# Fitting a minibinder to an Activator of Hsp90 ATPase homologue

The target is a Nocardioides protein containing an Activator of Hsp90 ATPase homologue 1/2-like C-terminal domain: MDPIRNAFVVDATPALAFEVFTLGMGSWWDRAYTPDPDSFDGIAIVPEVGAPVAMVHGDSSYPFGNVTVWEPGARYAQTFWLAMDPAHPSTLEVTFTGTDAGTRVEFEHGGWNDDNASYREKYGDWSLLLDRYRAAVAETG

The starting design is a 63-residue minibinder: RRRRRALRLSEARARALRRIEYRRTSDGDYAVFLYFENGESMMGFMTEEEFENFMNYVREVQQ

A model of the two together, with the target as the first chain:
């Protein structure tokens, strides 16, 4: 089953685009797509392969993935189980490529298999979330 | 331009902050980077007023 794909260009360096996507994920994430919109405080990342990526709600932390690739300015990847069975995670992968117009960002939500494919239909809103990411990059740049 | 939700920290997380870095944005707001004792990082955007309030809060929690 094919990954869910989105690609676009942002007016920023690859390093900045990477930084806002990863370290700034909580700033552009829509609280409606969290365990509890009212208590959502952000997303915490340890920038290290194997480390958790977690929703922060007050003093509580709810991991929804582990970092699998951390290549600043070039490539980020993680496992992903938000709103799905954590035993059978999907994957997020994002690449950042410098161009004359800025940085080409290529986003994929993949890793679909027989054990998790039924969840794929839940994730029709990536373009809306990535529009928020694009706005965050524009503000930063 | 859409304003982003500012970072919010519990007292426990504010006490665990190891380092704060920040940069002015083109709009005069702040991009604020938080680094915690456990290796976690978070980033968010604040207006100047939100940043002042946030820095005062952290100072009070950590004094």
């Amino acid at each position: 089953m094919d990954p869910i794909r989105n690609a676009f260009v942002v007016d920023a360096t690859p390093a900045l685009a990477f930084e806002v996507f990863t370290l700034g994920m909580g700033s552009w994430w829509d609280r409606a797509y969290t365990p509890d919109p009212d208590s959502f405080d952000g997303i915490a990342i340890v920038p290290e392969v194997g480390a958790p990526v977690a929703m922060v709600h007050g003093d509580s932390s709810y991991p929804f993935g582990n970092v699998t690739v951390w290549e600043p300015g070039a490539r980020y990847a993680q496992t992903f189980w938000l709103a799905m069975d954590p035993a059978h995670p999907s994957t997020l992968e994002v690449t950042f490529t410098g161009t004359d117009a800025g940085t080409r960002v290529e986003f994929e939500h993949g890793g679909w298999n027989d054990d998790n494919a039924s969840y794929r239909e839940k994730y029709g809103d990536w373009s809306l979330l990535l529009d928020r990411y694009r706005a965050a990059v524009a503000e930063t740049g | 331009r859409r304003r982003r939700r500012a970072l919010r920290l519990s007292e426990a997380r504010a006490r665990a902050l190891r380092r704060i870095e920040y940069r002015r944005t083109s709009d005069g707001d702040y991009a604020v980077f938080l680094y915690f004792e456990n290796g976690e990082s978070m980033m968010g955007f604040m207006t100047e007023e939100e940043f002042e309030n946030f820095m005062n809060y952290v100072r009070e929690v950590q004094q």

The binder's third strand forms backbone hydrogen bonds with target Leu23 and Ile45. Around it, the target presents a nonpolar patch at Ala44 and Val56 and several acidic residues, including Glu19, Asp41, Asp59 and Glu139.

All structures and binding outcomes here are computed, not measured. Each round edits the reference, meaning the best design so far, and only an improvement replaces it.

## The amino terminus and third strand

Problem: Binder Arg4 hydrogen-bonds to the backbone of target Arg132. What does reversing its charge with Arg4Glu do?

Solution: Predicted binding is unchanged. Glu4 makes no lasting contact, suggesting that the bond is dispensable.

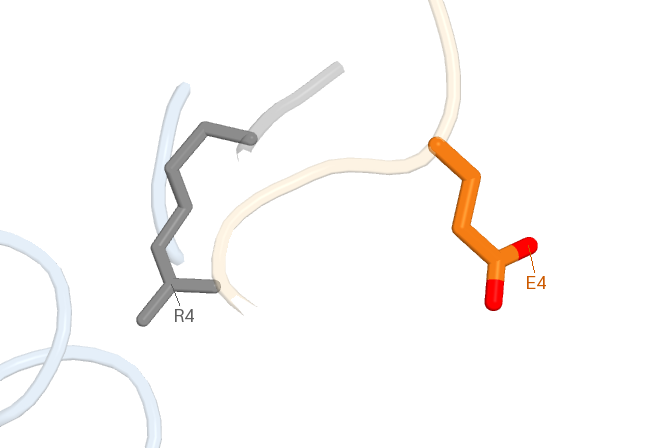
Arg4Glu, old side chain gray and new orange, with the old binder overlaid on the new pose and no target residue (otherwise blue) near enough to draw. Only one of the repeated predictions is pictured each time, with dashes for its possible hydrogen bonds; the description keeps to bonds found in a majority of the models.

Problem: Binder Met43 lies against target Leu23 and Gly24, sharing a backbone hydrogen bond with Leu23. How does Met43Phe fare?

Solution: It is predicted to bind more weakly, with no reliable placement. A rigid ring may not fit where flexible methionine does.

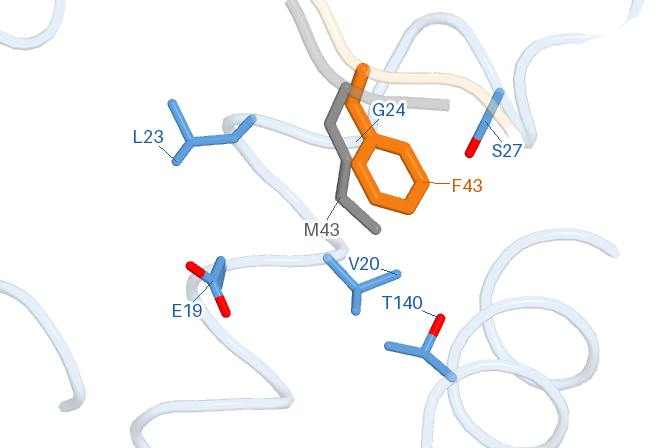
Met43Phe beside target Leu23 and Gly24.

Problem: On the same strand, binder Glu40 rests against target Ala44 and Val46. What follows from Glu40Asp?

Solution: Predicted binding is reduced, and the pose is uncertain. The charge is conserved, so the shorter reach probably matters.

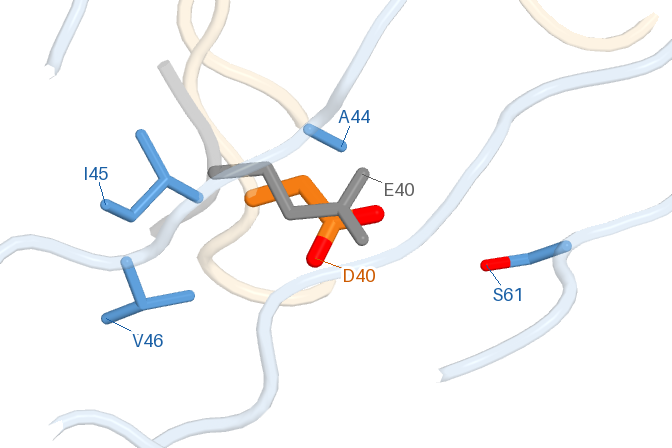
Glu40Asp beside target Ala44 and Val46.

## The rim of the site

Problem: Binder Ser26, in a loop, grazes target Ala138, Glu139 and Gly141. What does Ser26Lys do?

Solution: It is predicted to bind more tightly and becomes the reference. Lys26 settles against target Gly141, and binder Thr25 meets target Glu139, though binder Phe33 leaves target Leu23. A positive charge plausibly suits this acidic end of the target.

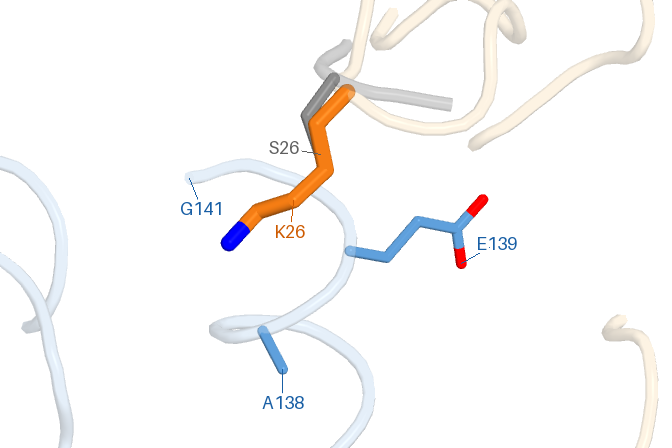
Ser26Lys beside target Ala138, Glu139 and Gly141.

Problem: Arg23, on the binder's first strand, forms a salt bridge with target Glu19. How does Arg23Tyr compare?

Solution: The calculation disfavors it. Tyr23 only brushes target Leu16, and binder Arg8 also loses its bridge to target Asp41. The missing charge pairs are the likely cost.

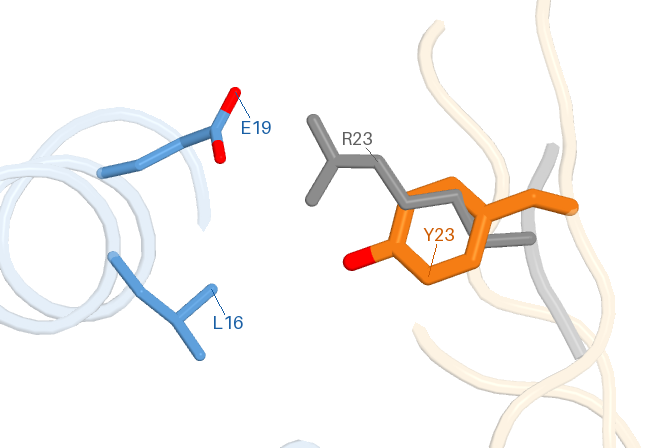
Arg23Tyr beside target Leu16 and Glu19.

Problem: Arg13, in the binder's first helix, leans on target Val56. Does Arg13Lys matter?

Solution: Predicted binding is unchanged. Lys13 only skims target Val56 and Gly58, so arginine's packing seems to contribute little.

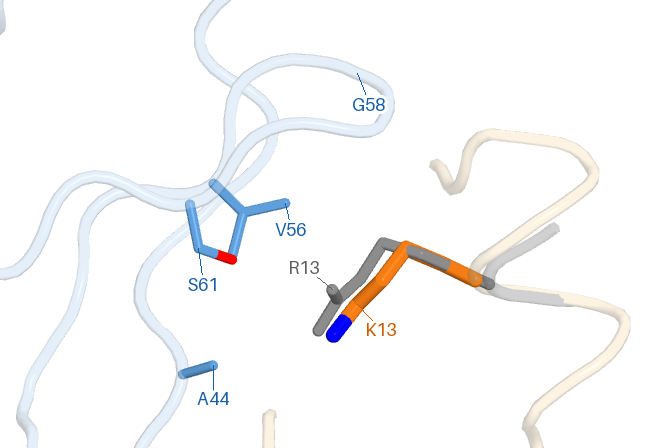
Arg13Lys beside target Val56 and Gly58.

Problem: Binder Lys26 touches target Gly141. What happens with Lys26Thr?

Solution: Predicted binding is reduced, although Thr26 keeps that contact and hydrogen-bonds to the backbone of target Glu139. The bond apparently cannot replace lysine's charge or length.

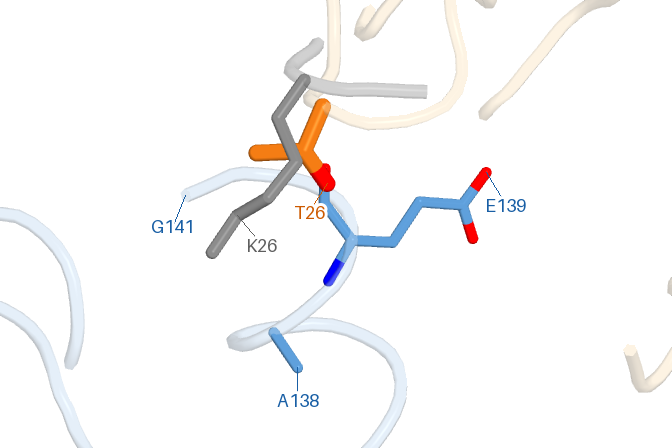
Lys26Thr beside target Glu139 and Gly141.

Problem: What if Lys26Tyr puts an aromatic ring at the same contact with target Gly141?

Solution: The edit is computed to be unfavorable, and no dependable pose emerges. This again suggests a preference for a flexible, positive side chain.

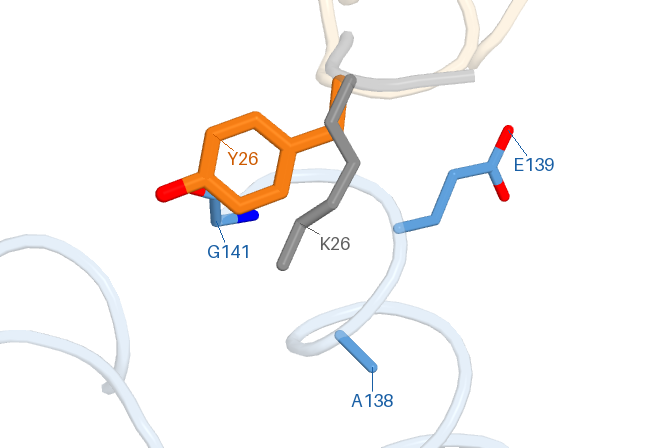
Lys26Tyr beside target Ala138, Glu139 and Gly141.

Problem: Gly39, on the binder's third strand, lightly touches target Ile45, Val46 and Pro47. What does Gly39Val bring?

Solution: Predicted binding is greatly reduced, and the binder cannot be placed reliably. Valine may crowd the target or resist a backbone shape that glycine allows.

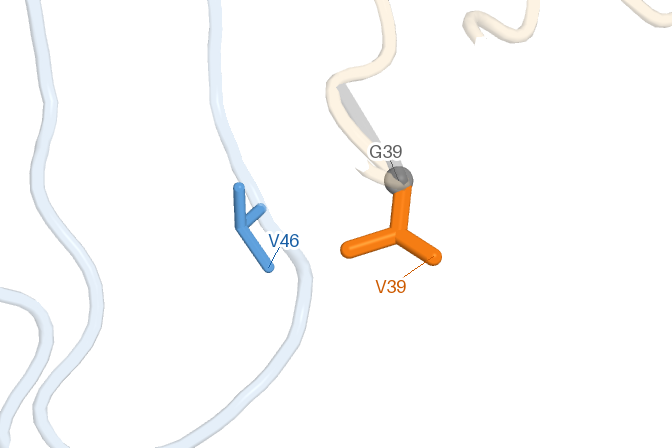
Gly39Val beside target Val46.

## The amino-terminal loop and first helix

Problem: In the current reference, binder Arg4 has no persistent target partner. How does Arg4Ser fare?

Solution: The edit is computed to be neutral. Ser4 finds no partner either, and as with glutamate, the position appears tolerant.

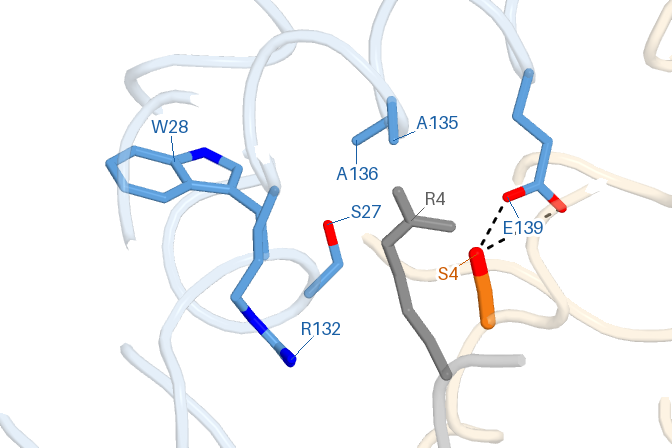
Arg4Ser beside target Ser27, Arg132 and Glu139.

Problem: Binder Leu7 just reaches target Asp41. What comes of adding a positive charge with Leu7Lys?

Solution: The design is predicted to bind more weakly. Lys7 only grazes target Ser27 and Asp41, while binder Arg8 loses its salt bridge to Asp41. The new charge may disturb its neighbour's pairing without replacing it.

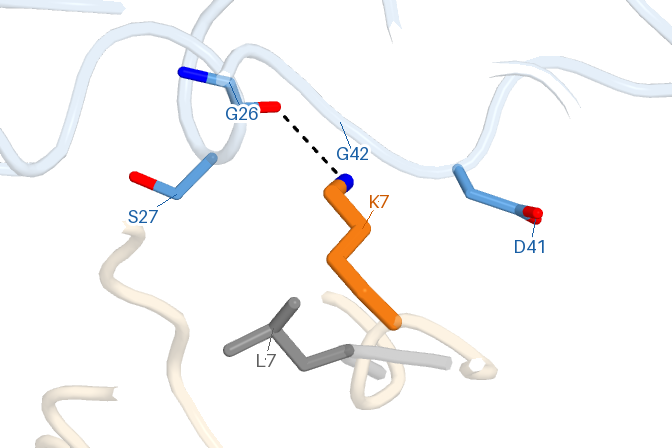
Leu7Lys beside target Ser27 and Asp41.

Problem: Binder Arg13 still rests on target Val56. What does Arg13Trp do?

Solution: Predicted binding is improved, giving a new reference. Trp13 lies against target Ala44, Val56 and Asp59 and hydrogen-bonds to the Gly58 backbone. Binder Ser10 also bonds to that backbone, and binder Phe33 regains target Leu23. The broad indole probably suits this patch because it can both cover nonpolar surface and donate a hydrogen bond.

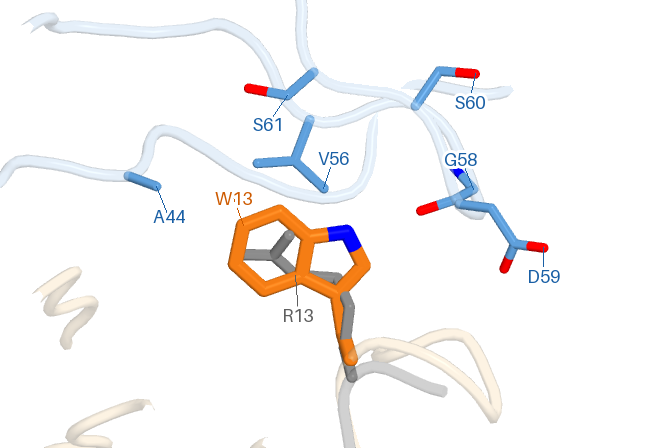
Arg13Trp beside target Ala44, Val56, Gly58 and Asp59.

## The sheet and its surroundings

Problem: Binder Met43 now touches target Val20, Leu23 and Gly24 and retains its backbone bond. How does Met43Phe fare in this reference?

Solution: It is predicted to bind far more weakly, without a trustworthy pose. Setbacks in two backgrounds suggest that the ring fits this spot poorly.

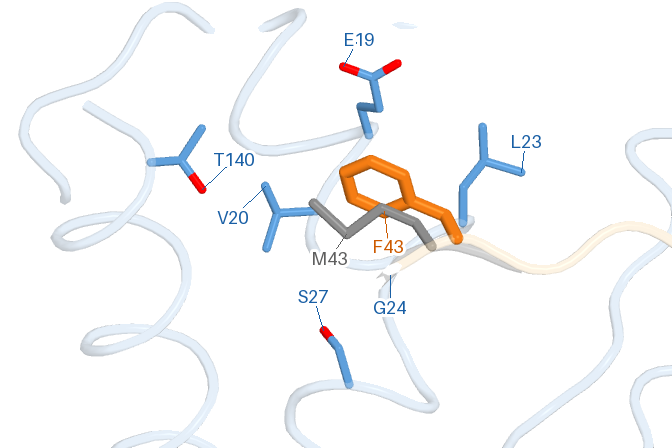
Met43Phe beside target Val20, Leu23 and Gly24.

Problem: Asp29, on the binder's second strand, sits near the likewise negative target Glu139. What is the effect of Asp29His?

Solution: Predicted binding is unchanged. His29 removes the like-charge pairing but hardly contacts Glu139, so the repulsion may have been minor.

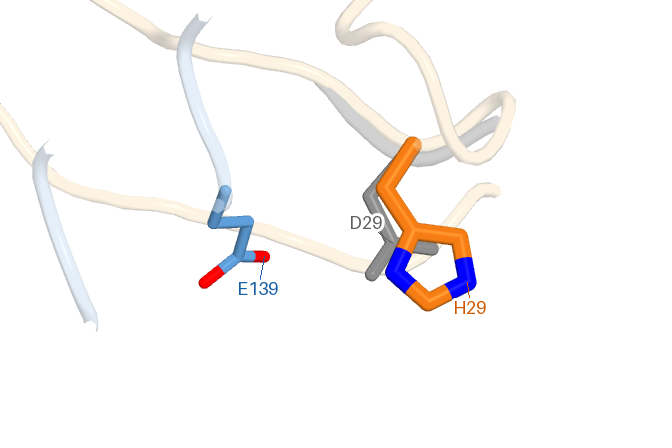
Asp29His beside target Glu139.

Problem: Thr25, on the binder's first strand, sits against target Glu139 and Thr140. How does Thr25Tyr compare?

Solution: It is strongly disfavored by the calculation, and its placement is uncertain. Tyrosine may be too bulky beside the target helix.

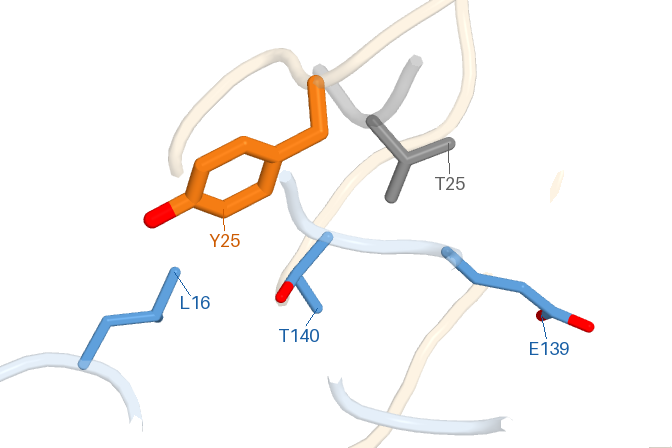
Thr25Tyr beside target Leu16, Glu139 and Thr140.

Problem: What if Thr25His presents a smaller ring to target Glu139 and Thr140?

Solution: Predicted binding is reduced. His25 keeps only Thr140, and binder Phe45 loses its contact with target Glu139. Binder Asp27 and Asp29 also end up farther from that like charge, but any relief seems outweighed by poorer packing.

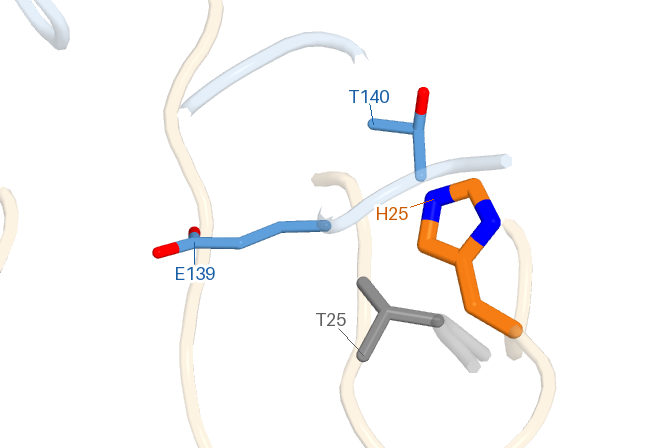
Thr25His beside target Glu139 and Thr140.

Problem: Arg2, in the binder's amino-terminal loop, lies near another positive residue, target Arg132. Does Arg2Lys matter?

Solution: It is computed to be neutral. Lys2 has no stable contact, and binder Thr25 loses target Thr140. Position 2 appears to contribute little.

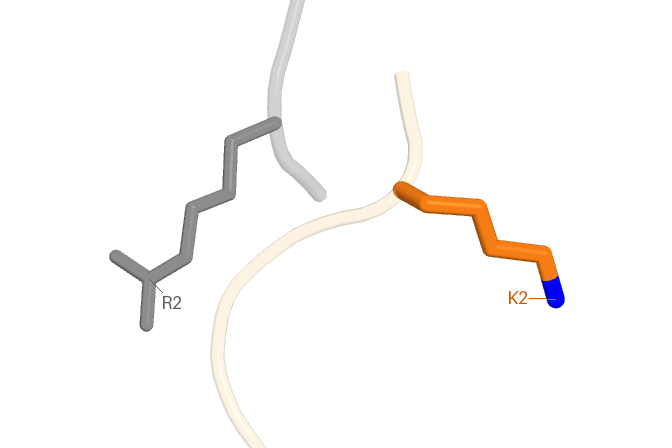
Arg2Lys, with the old binder overlaid on the new pose and no target residue near enough to draw.

Problem: Ser41, on the binder's third strand, shares a backbone hydrogen bond with target Ile45. What does removing its hydroxyl with Ser41Ala do?

Solution: The calculation favors it, and it becomes the reference. Ala41 keeps the bond, binder Asp27 is no longer near target Glu139, and binder Glu40 loses target Val46. These contacts do not clearly explain the gain, though a methyl group may suit the nonpolar surroundings.

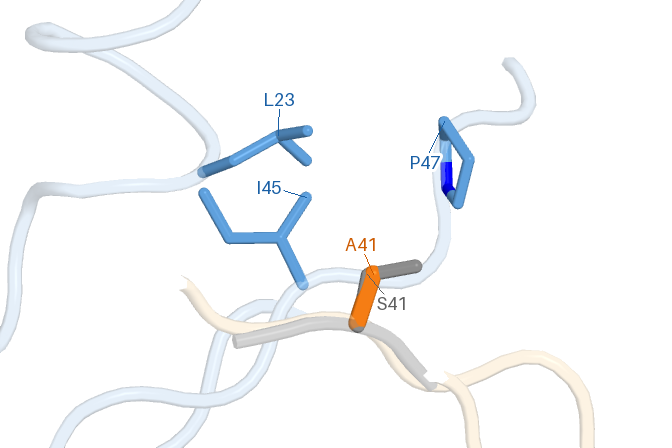
Ser41Ala beside target Leu23, Ile45 and Pro47.

## The whole interface

The best design carries Arg13Trp/Ser26Lys/Ser41Ala and is predicted to bind far more tightly than the start, with a confidently modelled interface: RRRRRALRLSEAWARALRRIEYRRTKDGDYAVFLYFENGEAMMGFMTEEEFENFMNYVREVQQ

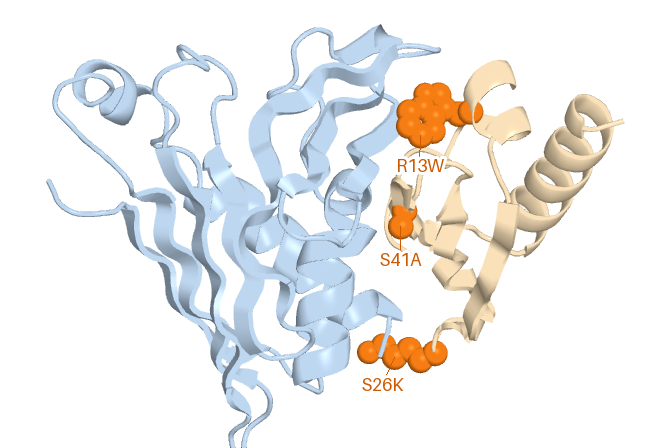
The final complex, target pale blue and binder pale orange, with side chains that differ from the start as orange spheres.

The predictions favor a binder strand hydrogen-bonded to the backbones of target Leu23 and Ile45, with glycine at binder position 39, glutamate's reach at 40, alanine at 41 and flexible methionine at 43. Around it, they favor tryptophan at 13 over target Ala44 and Val56, compact threonine at 25, and lysine at 26 near the target's acidic end. Salt bridges from binder Arg23 to target Glu19 and binder Arg8 to target Asp41 appear worth keeping. Binder Phe33 and Phe45 also supply packing, though no edit tests them directly.

The predictions disfavor the rings tried at binder positions 23, 25, 26 and 43, along with lysine at 7, threonine at 26, valine at 39 and aspartate at 40. Edits at 2, 4 and 29 make little computed difference, although binder Arg4 pairs with target Glu139 in the final model.